The target is the lysozyme inhibitor LprI-like N-terminal domain-containing protein from the Burkholderia cepacia complex.

Target sequence: MQDAACEHALFDLNRYYQKLRRKMPAHSAATLVRAQRAWVAFRDATAPLVGEDGRVDLIGARIATMKRLSETAGNK

Starting minibinder: MSEEEEERAIEEFLEYLAEQEEKVVDLLEGAKDEEKKRRVFERYFRRTKRDLRAFRLLLGEADRMDRRRRR

This is the structural model for those sequences.
């Protein structure tokens, strides 16, 4: 159950990340890549502290951020 | 707010988050106490949640102005 919840959360995160990336201009790509890399490193470093439930919550917080940015990014 | 200003605000917020996350990774490398590690992690969430809320309010003001054009 926790593994499936994490997999669904990561799938959702990637969907919103790609949506944001498509909406942002090409010159923003480096910033978007750096941001995702930093978050992945953060997720990996904090995973031992938070346990499985905390990992789902951590991914969920990132989803909320990426979703809101993708919804407010300029024209589509 | 212009499209270019929105794009810059989004970039700056993402750069801010990346810097905070990189700091947390560095602090966790140096920390030996599990309780200190948890405090560092929890401080990150409190700070960034507050800052995301402030960012959303700024964007909410722009959205209200756009809504007036609609009726």

All structures and changes in binding described here are computed predictions, untested by experiment.

What happens when the first trial gives the binder A18R, E21L and R56Y? The edits are predicted to be tolerated, and the starting design remains the running best. R18 rests against target R34, A35 and A38, which alanine only grazes. L21 gives up a salt bridge to target R62 and a hydrogen bond to the backbone of W39, but adds contact with A38. Y56 removes a positive charge beside target R68. Gains and losses may cancel.

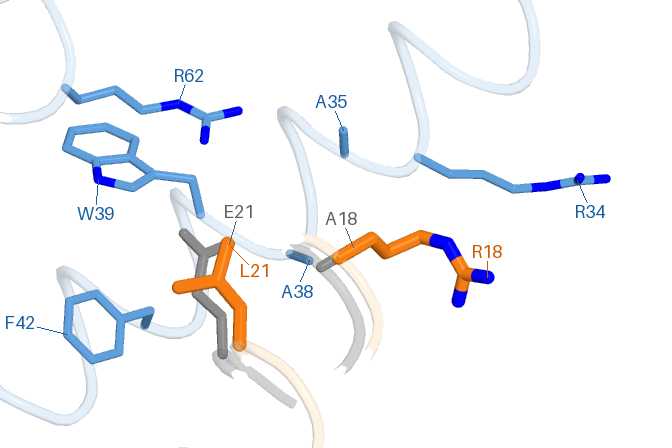
E21L and A18R are shown with old side chains in gray, new ones in orange, and target R34, A38, W39, F42 and R62 in blue. The close-ups each come from a single predicted structure, whose polar contacts are dashed; only those that persist from model to model count as bonds in the text.

How does the binder fare with A18D, K37M and R38I? It comes out far behind in the prediction. No reliable binding pose emerges, so contacts cannot explain why. One possibility is that aspartate at 18 buries a charge against the target's nonpolar A35 and A38, though the other edits, both near target L49, may contribute.

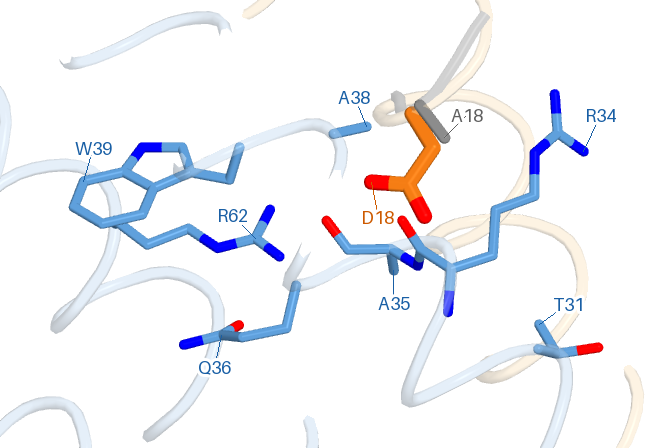
A18D is overlaid on the earlier design's pose, near target R34, A35 and A38.

What about A18G with E21F? This pair is predicted to be harmless, without displacing the running best. G18 only brushes target A38, while F21 lies against target A38, W39 and F42. As with leucine, nonpolar contact with this aromatic patch may make up for the lost salt bridge.

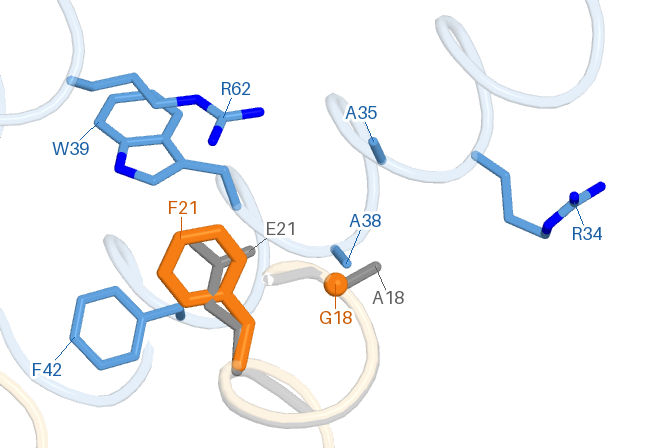
E21F and A18G appear beside target A38, W39, F42 and R62.

Do Y44N and L59E, both on the binder's second helix, change the picture? They are expected to enhance affinity, and both enter the running best. The smaller N44 still touches target F42, while E59 loses leucine's contact with target T72. Binder I10 and F55 now reach T72, and binder L52 reaches target A64. The benefit may lie in this resettling, but neither edit can be credited alone.

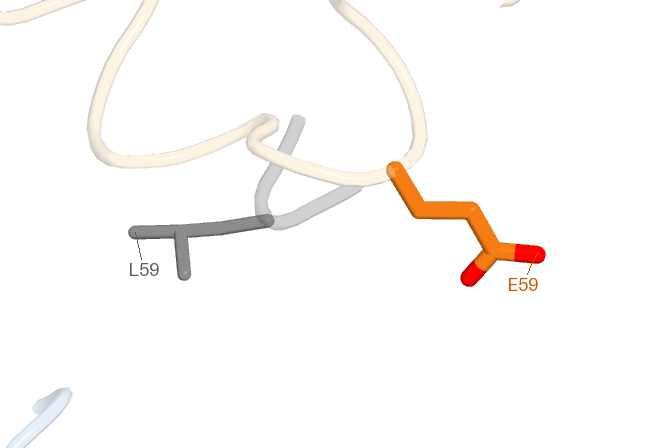
L59E is shown with the old binder laid onto the new pose and no target residue near enough to draw.

What follows from adding E11V, E21F and L57A? The set is predicted to be harmful. Valine at 11 keeps contact with target T31 but cannot make glutamate's hydrogen bond to target S28. F21 sits as it does in the earlier trial, and position 57 has no lasting target contact either way. Since E21F is tolerated in other company, the missing bond at 11 is a reasonable suspect.

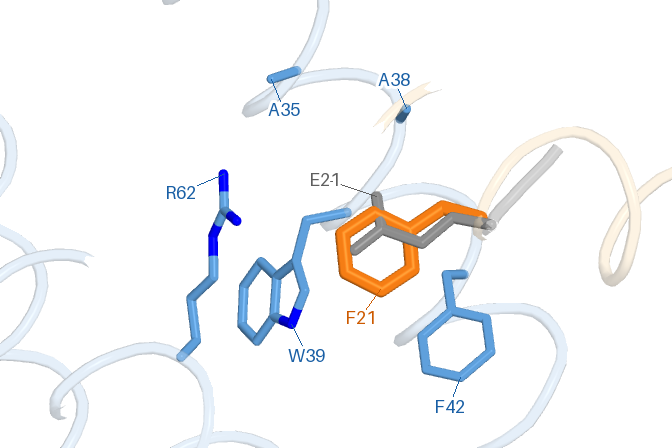
E21F faces target A38, W39, F42 and R62.

Where do E22D, E34V and F55M leave the design? They are expected to reduce affinity sharply. The shorter D22 keeps the salt bridge to target R34 but no longer touches A38, and position 34 of the binder stays at the fringe of target L49. M55 loses the ring's contacts with target L69 and T72, suggesting that flexible methionine covers this patch poorly.

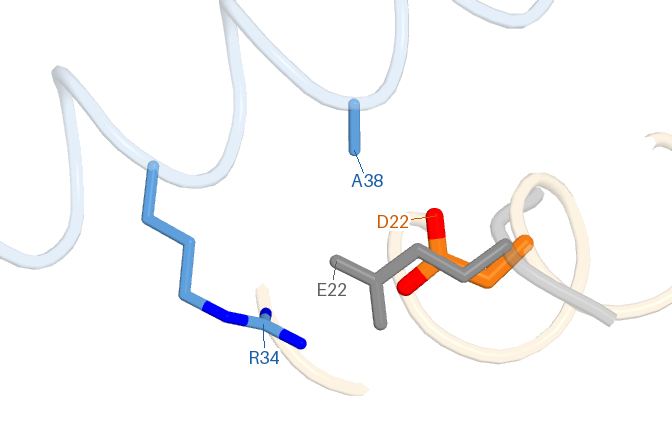
E22D is drawn with target R34 and A38.

What is the effect of L17F with L52Q? The prediction puts this variant far behind. Binder L52 lies across target A64, T65 and R68, whereas polar Q52 merely skims target A61. The bulkier F17 loses even leucine's faint contact with target R62 and T65. Either lost nonpolar packing or a poorly fitting ring could be responsible.

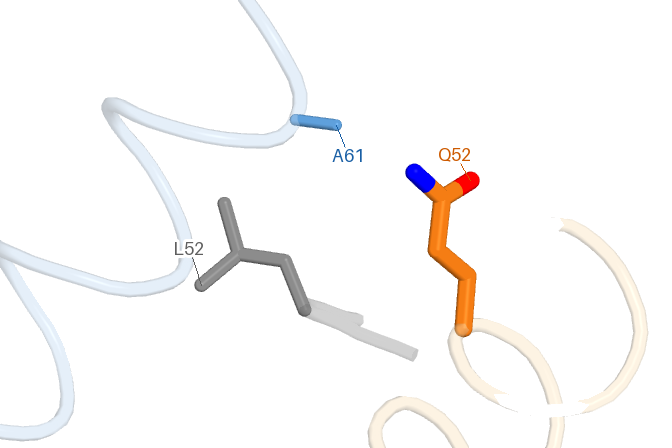
L52Q appears near target A61, with the old binder laid onto the new pose.

How do E6L, E15Q and F45M compare with the running best? They come out ahead in the prediction, and all are carried forward. Where F45 touches target A61, M45 reaches target F42, D57 and L58, perhaps because a flexible chain follows this surface better than a rigid ring. Q15 stays against target T31 without the earlier hydrogen bond, and L6 remains peripheral. Methionine offers the clearest explanation, though the trial does not isolate it.

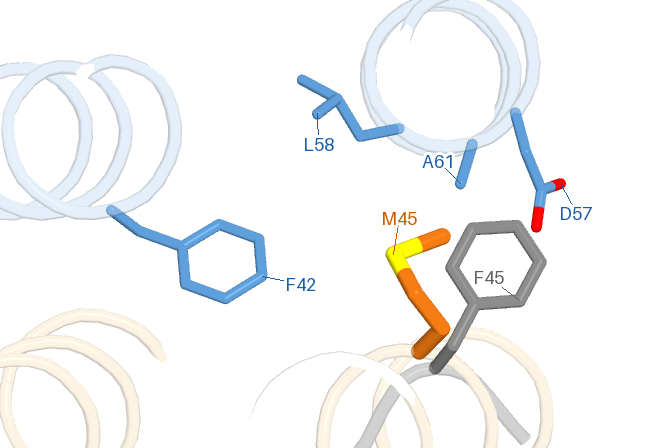
F45M sits among target F42, D57, L58 and A61.

What if F13M, Q15I and E34D are added? Together they are predicted to be damaging. M13 still meets target L69 and D34 still meets target L49, but I15 hardly reaches target T31. Binder M45 also loses target F42, and binder F55 loses target L69, so the cost may be spread across the interface.

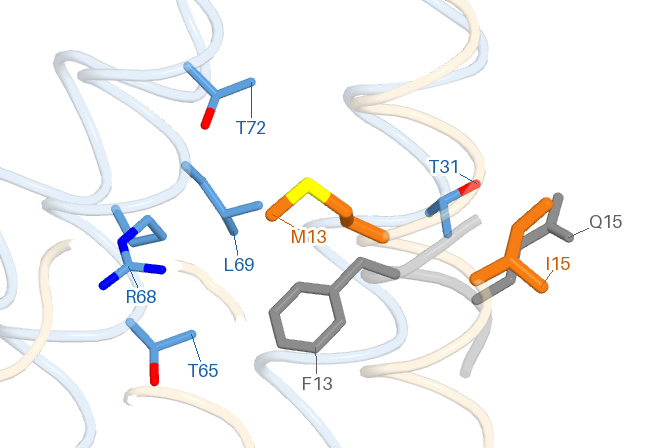
F13M and Q15I are shown with target T31, T65 and L69.

How does the design respond to E11Q, L14A and V24S? The combination is expected to reduce affinity greatly. Q11 preserves hydrogen bonds to target S28 and T31. A14, however, touches T31 in place of leucine's hydrophobic partners, target L32 and L69, and S24 puts a polar group against target F42. Loss of nonpolar bulk is the likeliest reading.

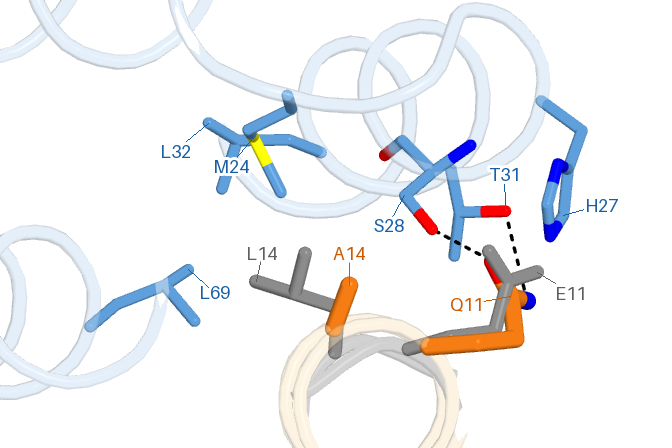
E11Q and L14A appear with target H27, S28, T31, L32 and L69.

What comes of E21K with R56N? The pair is predicted to be severely damaging, and the binder cannot be placed on the target with confidence. In the running best, E21 pairs with target R62 and R56 lies against target R68. Lysine at 21 could turn attraction into repulsion, which leucine and phenylalanine would not, but there are no new contacts to confirm this.

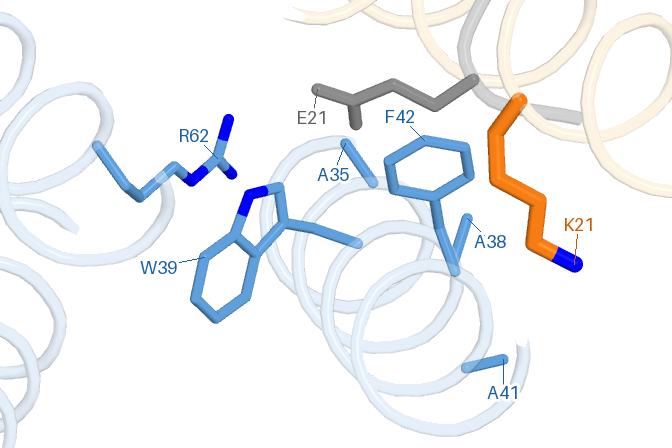
E21K is drawn near target W39, F42 and R62.

And L17F with E21H? This variant lands far behind in the prediction. H21 meets target A38, W39 and F42 without the salt bridge to R62, and F17 only grazes target T65. Similar contacts at 21 are tolerated with other side chains, and both trials containing L17F fare badly, so suspicion falls on that edit, without clearing histidine.

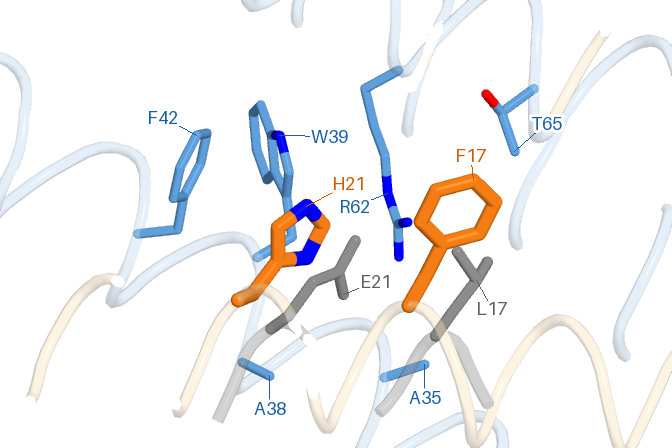
E21H and L17F are shown beside target W39, F42, R62 and T65.

Does E19A with F55I make a difference? The edits are predicted to be harmless, and the running best stands. A19 gives up only a glancing contact with target R34. I55 keeps target L69 and exchanges T72 for R68. Unlike methionine in the earlier trial, isoleucine stays on the target, suggesting that this position can do without an aromatic ring.

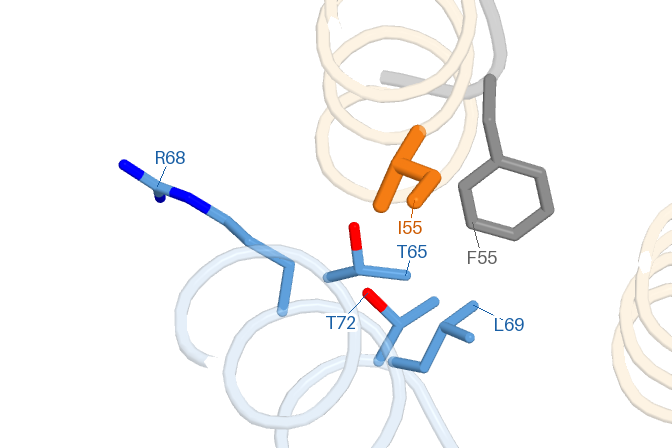
F55I lies near target R68, L69 and T72.

What do F13Y and R56H do? They are expected to leave affinity about the same and are not kept. Y13 retains the ring's contact with target L69. H56 eases the meeting of like charges at target R68 but also loses most of the contact there, which may offset any relief.

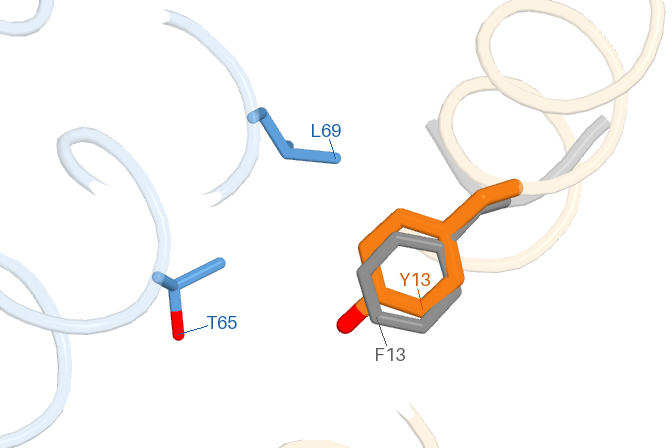
F13Y is drawn with target T65 and L69.

How about L6P, I10M and R56K? This set comes out behind in the prediction. M10 keeps target M24, T72 and A73 but loses L69, and K56 falls away from target R68. P6 is as peripheral as the leucine it replaces, yet proline lacks the backbone hydrogen used in helical bonding and may unsettle the binder's first helix.

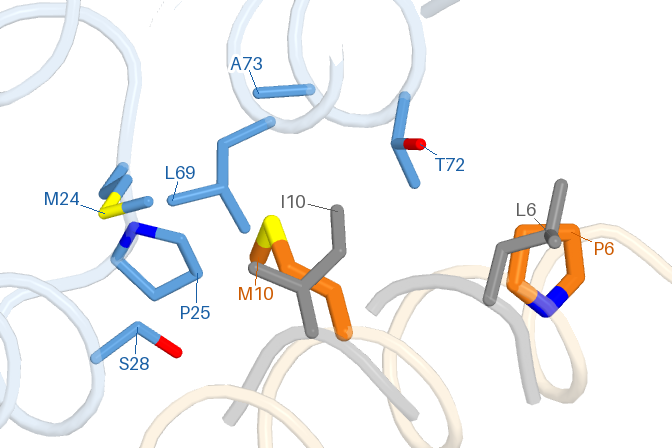
I10M and L6P appear with target M24, L69, T72 and A73.

What happens with R38K and K49E? They are predicted to be tolerated, leaving the running best unchanged. K38 touches target L49 in place of arginine's hydrogen bond to its backbone, and E49 loses the salt bridge to target D57. That even a charge reversal passes suggests this bridge contributes little.

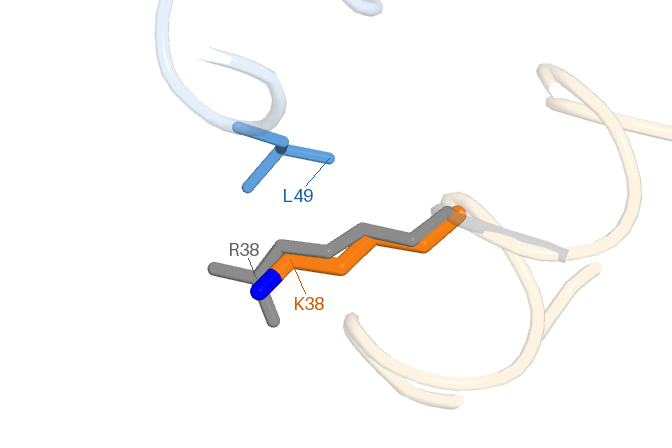
R38K is shown next to target L49.

Where does E3A with E11W lead? It is predicted to be very harmful, and no trustworthy pose is found. Binder E3 only brushes target K76, whereas binder E11 forms hydrogen bonds with target S28 and T31. A large tryptophan may not fit that polar site, though this is inferred from the old contacts alone.

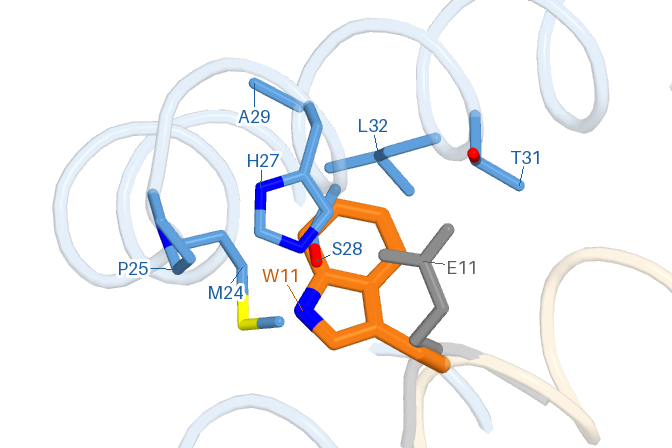
E11W is overlaid on the earlier design's pose, near target H27, S28 and T31.

What is the result of E7K with L28A? The pair is expected to reduce affinity. K7 loses glutamate's contacts with target M24 and P25, and the short A28 keeps target F42 but cannot reach T46. The binder's first helix thus sheds contact at both ends of the interface, and either loss could matter.

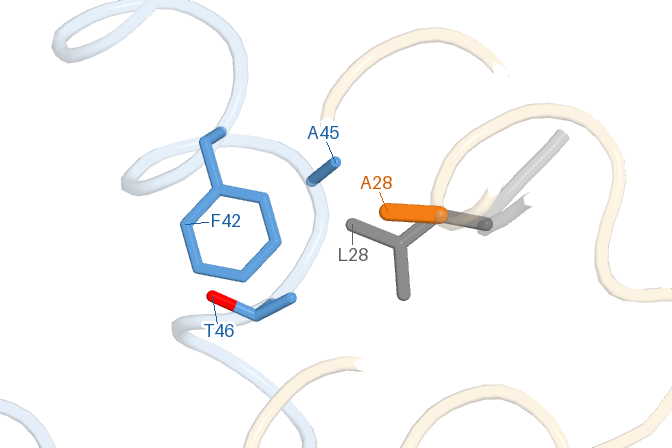
L28A sits beside target F42, A45 and T46.

How do E7G and E11R fare? They come out behind in the prediction. Glycine has no side chain to lay against target M24 and P25, and it tends to loosen helices. R11 touches target H27 but drops the hydrogen bonds to S28 and T31. Both edits plausibly weaken this end of the interface.

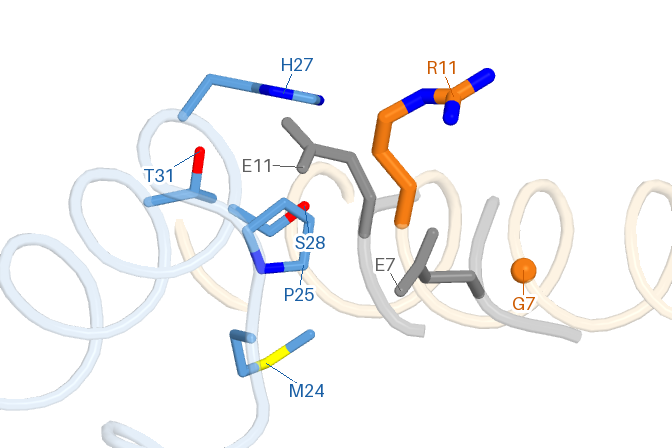
E11R and E7G are shown with target M24, P25, H27, S28 and T31.

The best design overall carries E6L, E15Q, Y44N, F45M and L59E. It comes out far ahead of the start in the prediction, with a confidently modelled interface.

Final sequence: MSEEELERAIEEFLQYLAEQEEKVVDLLEGAKDEEKKRRVFERNMRRTKRDLRAFRLLEGEADRMDRRRRR

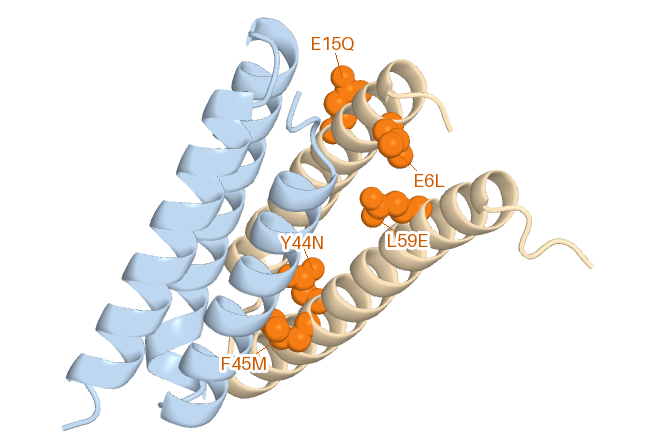
The final complex has the target in pale blue, the binder in pale orange, and side chains that differ from the start as orange spheres.

Against this target, the predictions favor two helices presenting a long nonpolar face. Binder I10, F13, L14 and F55 gather around target L69, with tyrosine tolerated at 13 and isoleucine at 55. Binder V24, V25, L28, F41 and M45 surround target F42, with F41 and M45 extending to target L58, while the smaller, polar asparagine suffices at 44. Between these clusters, binder L52 covers target A64, T65 and R68.

The favored design borders this face with polar contacts. Binder E11 forms hydrogen bonds with target S28 and T31, and binder E7 rests on target M24 and P25. Binder E21, E22 and E59 pair with target R62, R34 and R68 respectively, although the E59 bridge is absent when that edit first appears. Position 21 also accepts leucine or phenylalanine in some combinations.

Because edits always come in groups, the warnings are inferences. The predictions argue against shrinking the binder's L14 or L28, making 24 or 52 polar, or replacing E7 or E11. They also disfavor designs with phenylalanine at 17, aspartate at 18, lysine or histidine at 21, methionine at 55, or proline at 6.